# Mutating an antibody Fv against a CheW-like domain-containing protein from Chloroflexota

Target: MMSIMMKMKSEQLAILTVRVGEQLWGFLIEDVVEVAAMVALSSPPGKPPHLLGFANRHGDVMPVLDLRVMLGLGASTVDINTLFVVVRWQGKLTGLVVDDVLQVDYFPSDALSETRNAGQYIRGIIRYNEHLIQVLAVEPLVYEV

Starting Fv (VH and VL, each numbered sequentially): VH: QVQLVQSGAEVKKPGSSVKVSCKASGGTISRLPISWVRQAPGQGLEWMGWILAVEDAKNYAQKFQGRVIITADESSNTAYMELNSLKSEDTAVYYCAKLRPAAIGRRLKLLPLAMGIWGQGTMVTVSS VL: DIVLTQTPLSLPVSLGDQASISCRSSQSLLTSNGITLLHWYLQKPGQSPKLLIYKVSNRASGVPDRFSGSGSGTDFTLKISRVEAEDLGVYFCSQSTESGIITFGAGTKLELK

Folding the sequences together gives this model.
């Protein structure tokens, strides 16, 4: 059994690579709590378009957001096979629906070029060998509820 | 693009050992989860084990526990599979392949998703 | 170990036919968080295996849309809507457990009648 239990080596950057629309996006693995298939959601009336509802994950109630909508790409088609990524920032949990979860990729720790002007949810970009991955900042995503 | 190039064919005697190499290009071997799969002539695929050196992680199929050693050498950018105490039934083509590990579930288990990039295979013949 | 049983073991076809290959597992392949780790490979004569489908129904890069995968639990199917000559070879299903153990089905040979 292989598990990401504790921590990554300081010399390596582990990225959970996902697809949203036609582009590759990434989460720092340290920001990710869980990857799971869709579950039943509680949907309040009058919710904003990016809020799909609330999930109960192992006793923790958290919002589930449509990352496509947040990135300006139009609503996801959600079914029982839809995957979401659970991220954490300072104890707050948020589920993020993506179009596909691809793999974990490893890069040198200095591969991430941080940028302030790429968008409110973008921490930076990895251009490494043939990879181009837009790395998400989880703090602004978590506070969208 | 990652590519995997394996060492050439080998003929071995029963009781000896073989060490097959798998050299990576387009990526660093320690960051690539490498799996080993064999195929006896006319037979199906049989998984042997995998390594992800950056995580100090290995897993072996129960059938090969105690006979197989899978390693990675960053200086040569090469993974190795060594199979000891060879028998005639170990005659097979041996493949290395890059896994696509996914972080899944609570505690983010790294599970082998699929083998997307394969080496060309190495024929190992065990005969007296 | 999880056993994968493929049927048929040999599937003779004419070019342009629809083909369907079954893979049945000895236990459910659904992980604890609802993800199913079932994959399909094609091995053409004299070549290494090539990934076709991962996680039941996702086509790998460069795989034509005439290939589709479906199924859940213990029963899985690979379909080819219109068989072409380049599709001939042996098809394997494969699974991985939450403990990282990988097994393969015995294979299905797609061959001309």
């Amino acid at each position: 059994m292989m598990s990401i239990m504790m921590k990554m080596k300081s010399e390596q950057l582990a990225i959970l690579t996902v697809r949203v629309g036609e582009q590759l996006w990434g989460f720092l693995i340290e920001d990710v709590v869980e990857v799971a298939a869709m579950v039943a959601l509680s949907s309040p009336p009058g919710k904003p378009p990016h809020l799909l509802g609330f999930a109960n994950r192992h006793g923790d109630v958290m919002p589930v957001l449509d990352l496509r909508v947040m990135l300006g790409l139009g609503a996801s088609t959600v079914d029982i096979n839809t995957l979401f990524v659970v991220v954490r920032w300072q104890g707050k949990l948020t589920g993020l629906v993506v179009d596909d979860v691809l793999q974990v990729d490893y890069f040198p720790s200095d591969a991430l070029s941080e940028t302030r002007n790429a968008g409110q949810y973008i921490r930076g970009i990895i251009r490494y060998n043939e990879h181009l991955i837009q790395v998400l900042a989880v703090e602004p995503l978590v506070y969208e509820v | 693009q990652v590519q995997l190039v394996q060492s050439g064919a080998e003929v071995k005697k029963p009781g000896s050992s073989v060490k097959v190499s798998c050299k990576a290009s387009g990526g660093t071997i320690s960051r690539l989860p490498i799996s080993w799969v064999r195929q006896a002539p006319g037979q199906g695929l049989e998984w042997m084990g995998w390594i992800l050196a950056v995580e100090d992680a290995k897993n072996y199929a129960q059938k090969f526990q105690g006979r197989v050693i899978i390693t990675a050498d960053e200086s040569s950018n090469t993974a190795y599979m060594e199979l000891n105490s060879l028998k005639s039934e170990d005659t097979a083509v041996y493949y290395c392949a890059k896994l696509r590990p996914a972080a899944i579930g609570r505690r983010l288990k790294l599970l082998p998703l699929a083998m997307g990039i394969w080496g060309q295979g190495t024929m190992v013949t065990v005969s007296s | 170990d999880i056993v994968l049983t493929q049927t048929p073991l040999s599937l003779p076809v004419s070019l342009g036919d629809q083909a369907s290959i079954s893979c049945r597992s000895s236990q459910s392949l659904l992980t604890s968080n609802g993800i199913t780790l079932l994959h399909w490979y094609l091995q053409k004569p004299g070549q290494s295996p090539k990934l076709l489908i991962y996680k039941v129904s996702n086509r790998a890069s460069g795989v034509p849309d005439r290939f589709s995968g479906s199924g859940s639990g213990t029963d899985f199917t690979l379909k080819i809507s219109r068989v072409e000559a380049e599709d001939l070879g042996v098809y394997f299903c494969s699974q991985s457990t939450e403990s990282g153990i990988i097994t393969f089905g015995a294979g299905t040979k797609l061959e001309l009648k």

All structures and binding effects described here are computed predictions, not measurements.

## 1. VH E55Q

VH E55, in CDR-H2, hydrogen-bonds to target Y106 and packs against it. The predicted effect of glutamine is strongly negative, and no reliable complex emerges. Because the shape hardly changes, the carboxylate itself probably matters.

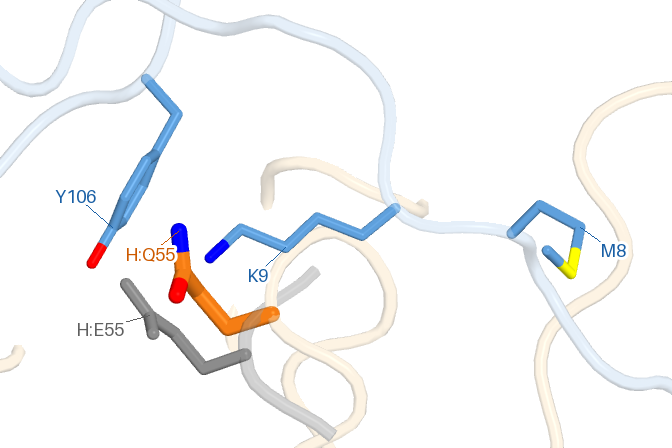
VH E55Q beside target M8, K9 and Y106, with the old side chain gray, the new one orange and target residues blue. Each close-up shows one of several predicted models, with close polar atoms joined by dashes; the description keeps to bonds found in a majority of the models.

## 2. VL G34P/E98M

VL G34, in CDR-L1, grazes target A37, while VL E98, in CDR-L3, has no lasting contact. The variant is much less likely to bind, by the model, which finds no convincing placement. Proline may distort CDR-L1, but the mutations are not separated.

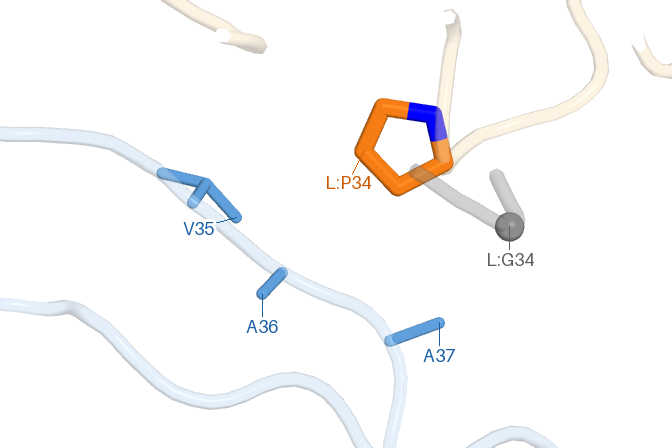
VL G34P near target V35, A36 and A37.

## 3. VH L52Y/R100H

VH L52 (CDR-H2) lies against target Y106, and VH R100 (CDR-H3) hydrogen-bonds to target Q103. This pair is predicted to bind far worse. Its docking is uncertain; crowding by the larger tyrosine is one possible cause.

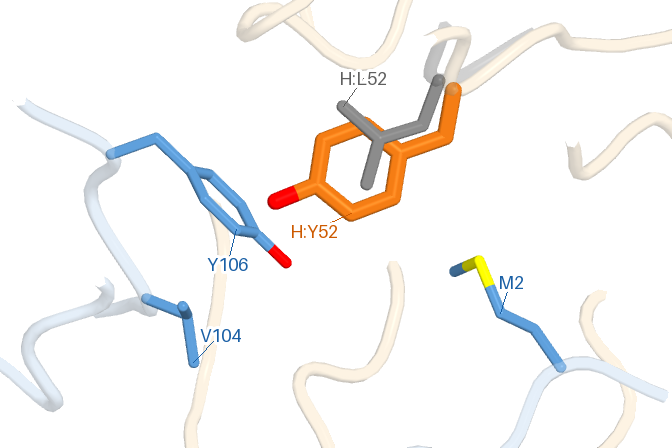
VH L52Y, overlaid on the earlier pose, with target M2, V104 and Y106.

## 4. VH P101I/A103V

In CDR-H3, VH P101 pairs backbone to backbone with target V104, and VH A103 brushes target I4, I29, V35 and V104. The modelled interface improves, and this becomes the baseline. VH I101 keeps the backbone bond, while VH V103 packs against target I29 and V104. Fuller hydrophobic contact may help, as may the preference of both new residues for an extended backbone.

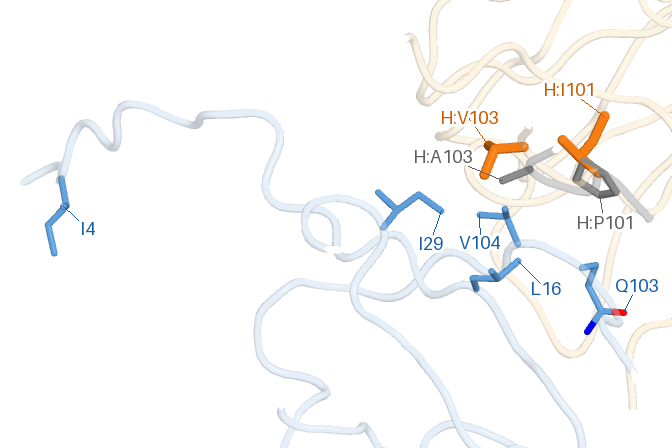
VH P101I/A103V among target I4, I29, Q103 and V104.

## 5. VH V103A/R106P

VH V103 contacts target I29 and V104; VH R106, also in CDR-H3, rests on target V33 and forms a salt bridge with target D60. The change is predicted to be roughly neutral, so the baseline stays. Both replacements make only glancing contact, suggesting that neither the valine's packing nor the salt bridge is essential here.

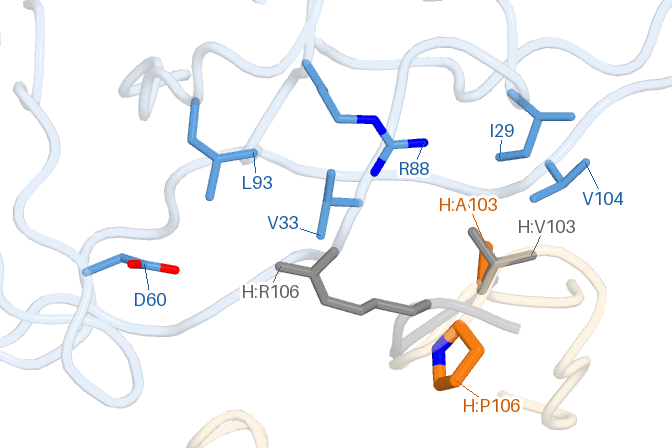
VH V103A/R106P with target I29, V33, D60 and V104.

## 6. VL Y54H

Framework residue VL Y54 hydrogen-bonds to target D100. Histidine is predicted to bind better and joins the baseline. It retains that bond. Elsewhere, VH E55 gains contact with target I4 and the M5 backbone, and VH R106 forms a salt bridge with target E34, though VH V103 leaves target V104. The smaller ring may let the Fv settle differently.

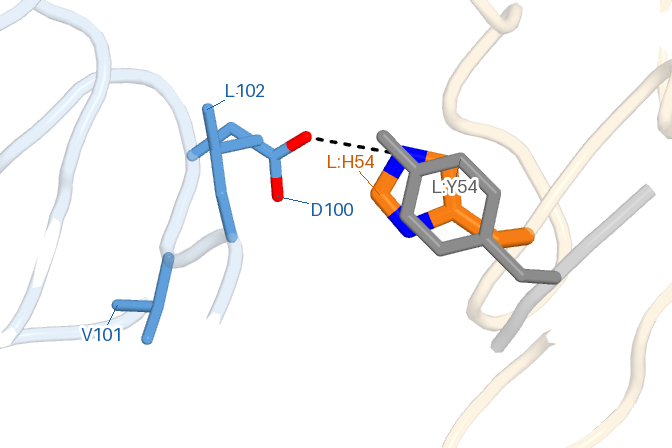
VL Y54H next to target D100, V101 and L102.

## 7. VH V54P, VL N33E

VH V54 (CDR-H2) touches target Q12 and Y106. VL N33 (CDR-L1) contacts target A36 and hydrogen-bonds to the backbone of target V35 and A37. Together, the mutations are predicted to be severely deleterious, leaving no dependable pose. Either a proline-constrained loop or the added charge could be responsible.

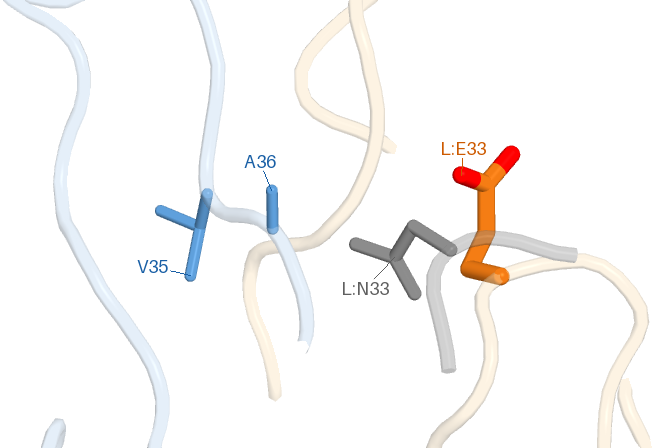
VL N33E alongside target V35 and A36.

## 8. VH R31T/L110V

VH R31 (CDR-H1) hydrogen-bonds to target Q12 and spans target Y106, F107 and P108. VH L110 (CDR-H3) packs against target M2 and I4, with a backbone bond to the former. The modelled interface deteriorates. The pose shifts, VH T31 reaches only target Y106, and VH V110 moves its backbone bond to target I4. Both side chains may be too short.

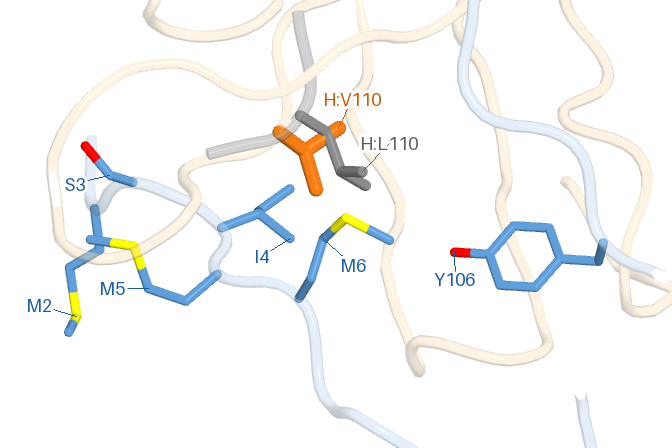
VH L110V with target M2, I4, M6 and Y106.

## 9. VH R31T/R106S

VH R31 covers target Q12 and Y106 through P108. VH R106 contacts target V33, forms salt bridges with target E34 and D60, and bonds to the target R57 backbone. The predicted effect is negative. Threonine again keeps only target Y106, and serine just skims target V33. Since VH R106P was tolerated earlier, suspicion falls on VH R31T.

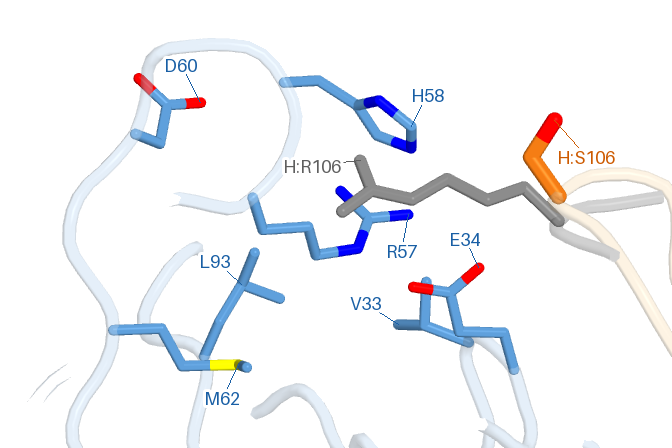
VH R106S near target V33, E34, R57 and D60.

## 10. VH A53P/R107H

VH A53 (CDR-H2) makes no persistent contact, and VH R107 (CDR-H3) has a backbone hydrogen bond to target S3. Predicted binding is essentially unchanged, and neither mutation is kept. Proline stays off the target, histidine grazes target M5, and VH E55 shifts toward target M6 and K7. The target's N-terminal segment seems to accommodate several arrangements.

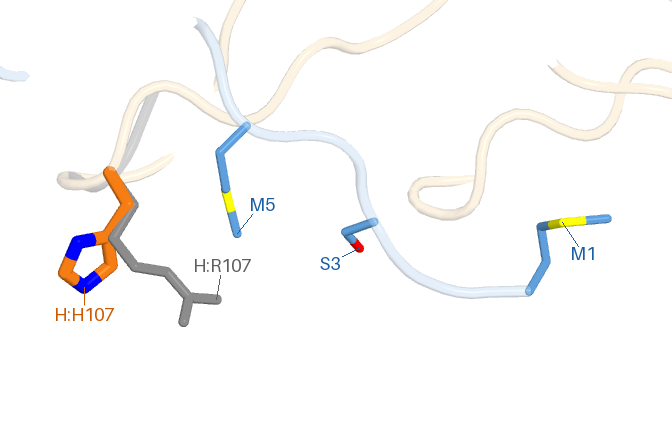
VH R107H with target M1, S3 and M5.

## 11. VL N33Y

VL N33 holds the backbone of target V35 and A37 and touches target A36. By the model, tyrosine is about as likely to bind, and the baseline stands. The ring only brushes target V35, A37 and L83, while VH V54 and E55 pick up target M6. The asparagine's bonds appear dispensable, or are offset elsewhere.

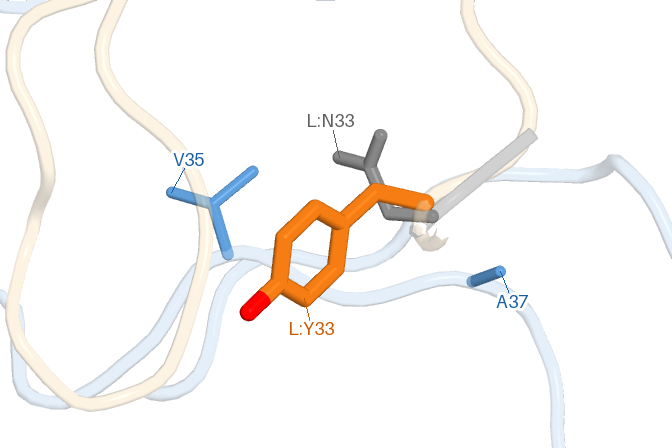
VL N33Y by target V35 and A37, with the old binder overlaid on the new pose.

## 12. VH A102G/G116E

In CDR-H3, VH A102 lightly touches target Q103 and V104, and VH G116 has no stable contact. The pair is predicted to be beneficial and enters the baseline. VH G102 grazes target V104, VH E116 grazes target Q103, and VH K98 gains a hydrogen bond to target Q103. The glutamate might orient that lysine, or glycine might relax the loop.

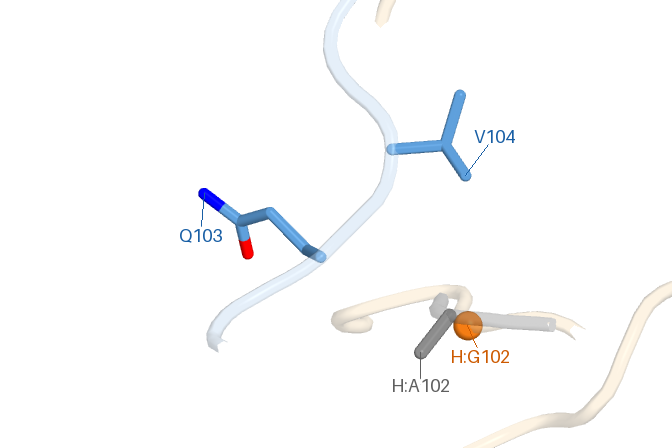
VH A102G against target Q103 and V104.

## 13. VH L110K, VL G34S

VH L110 engages target M2 and I4, while VL G34 skims target A37. This variant is predicted to bind worse. Serine makes the same faint contact, but lysine abandons both hydrophobic partners, and VH K98 loses target Q103. A charge probably suits this nonpolar patch poorly, though the serine could also contribute.

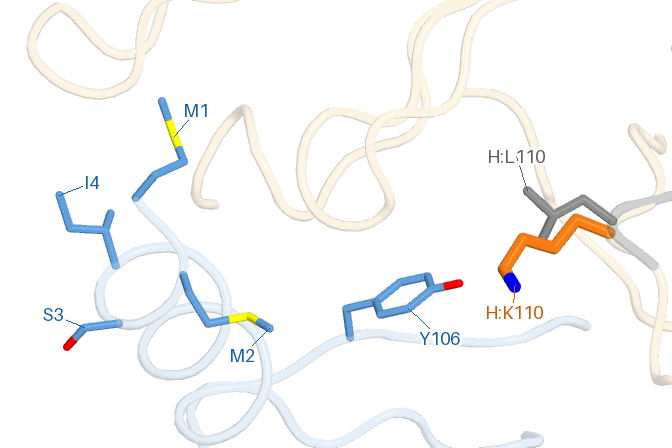
VH L110K with target M2, I4 and Y106.

## 14. VH E55M

VH E55 now packs against target I4, M6 and Y106, hydrogen-bonding to target Y106 and the M5 backbone. With methionine, the modelled interface deteriorates sharply. The new side chain contacts target I4, M8 and Y106 without those bonds, and VH R106 approaches the like-charged target R88. Nonpolar packing apparently cannot replace the carboxylate.

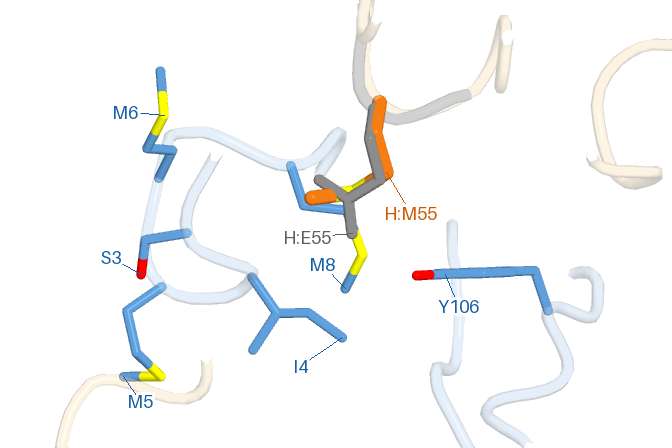
VH E55M amid target I4, M5, M6, M8 and Y106.

## 15. VH E55Y

The same glutamate, linking target Y106 and the M5 backbone, becomes tyrosine. The predicted effect is strongly negative. The ring lies against target K7, M8 and Y106 but makes neither hydrogen bond, and VH V54 loses target Y106. As with glutamine and methionine, the missing charged acceptor is the likely cause.

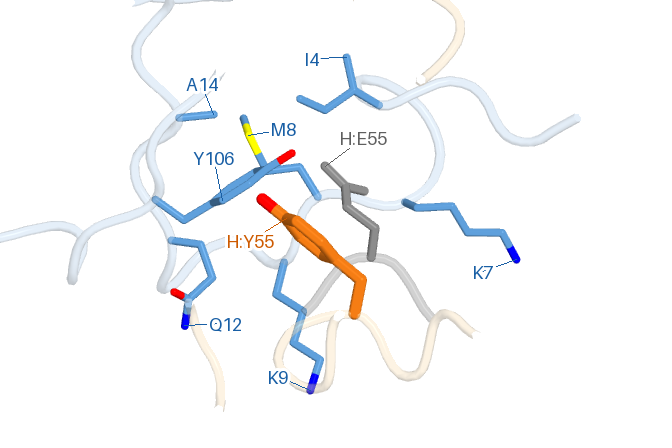
VH E55Y with target K7, M8 and Y106.

## 16. VH R100Q

VH R100 leans on target Q103 in this baseline. Glutamine is predicted to be neutral and is not adopted. It keeps the packing and adds a hydrogen bond to target Q103, so a positive charge seems unnecessary here.

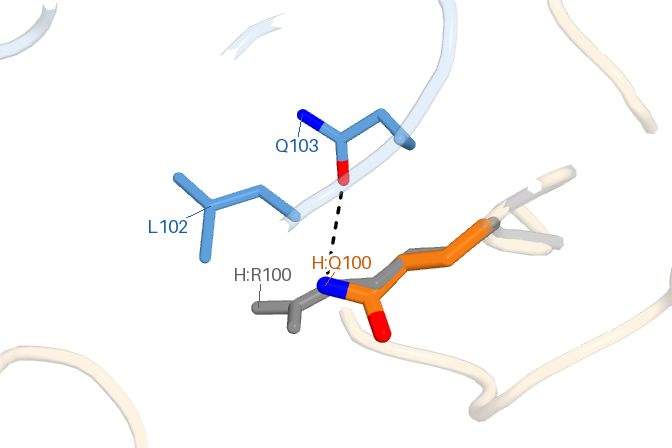
VH R100Q beside target L102 and Q103.

## 17. VH R31I, VL G34F

VH R31 hydrogen-bonds to target Q12 and Y128 and stretches across target Y106 through P108; VL G34 grazes target A37. The variant is less likely to bind, by the model. Phenylalanine packs against target A37, but isoleucine retains only target Y106. As with threonine, losing the arginine's reach and polar tip is a plausible explanation.

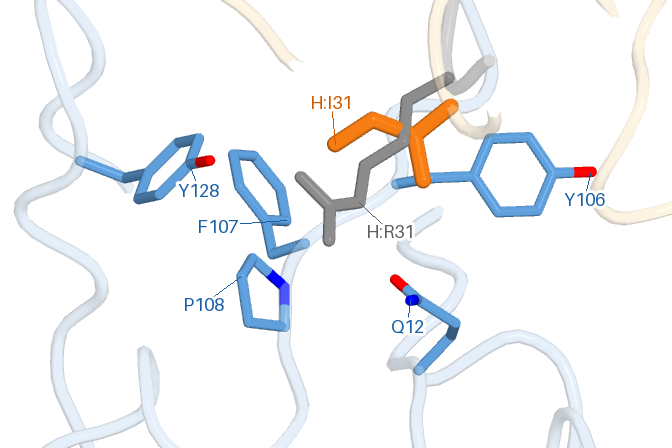
VH R31I with target Q12, Y106, F107, P108 and Y128.

## The best design and what the target favors

The best design, from variant 12, carries VH P101I/A102G/A103V/G116E and VL Y54H. It is predicted to bind far better than the start, with a confidently modelled interface.

Final Fv: VH: QVQLVQSGAEVKKPGSSVKVSCKASGGTISRLPISWVRQAPGQGLEWMGWILAVEDAKNYAQKFQGRVIITADESSNTAYMELNSLKSEDTAVYYCAKLRIGVIGRRLKLLPLAMEIWGQGTMVTVSS VL: DIVLTQTPLSLPVSLGDQASISCRSSQSLLTSNGITLLHWYLQKPGQSPKLLIHKVSNRASGVPDRFSGSGSGTDFTLKISRVEAEDLGVYFCSQSTESGIITFGAGTKLELK

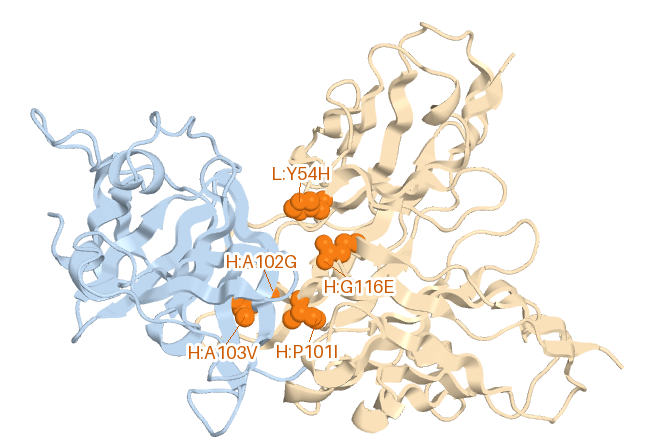
The final complex, with the target pale blue, the binder pale orange and side chains changed from the start as orange spheres.

The predictions most clearly favor glutamate at VH 55, bonding to target Y106 and the nearby N-terminal backbone; amide, nonpolar and aromatic replacements all fare far worse. They also favor arginine at VH 31, reaching target Q12 and Y128, and leucine at VH 110 against target M2 and I4, although these positions were only changed alongside others.

In CDR-H3, the favored arrangement pairs the VH I101 backbone with target V104, places hydrophobic VH V103 against target I4, and offers polar partners such as VH K98 to target Q103. Target D100 is met by VL K55 and by VL 54, where histidine is preferred to tyrosine.

VH 100, 106 and 107 and VL 33 tolerate some substitutions. The predictions argue against removing the VH 55 carboxylate, shortening VH 31, or shrinking or charging VH 110. More tentatively, they discourage tyrosine at VH 52, glutamate at VL 33, and proline at VH 54 or VL 34.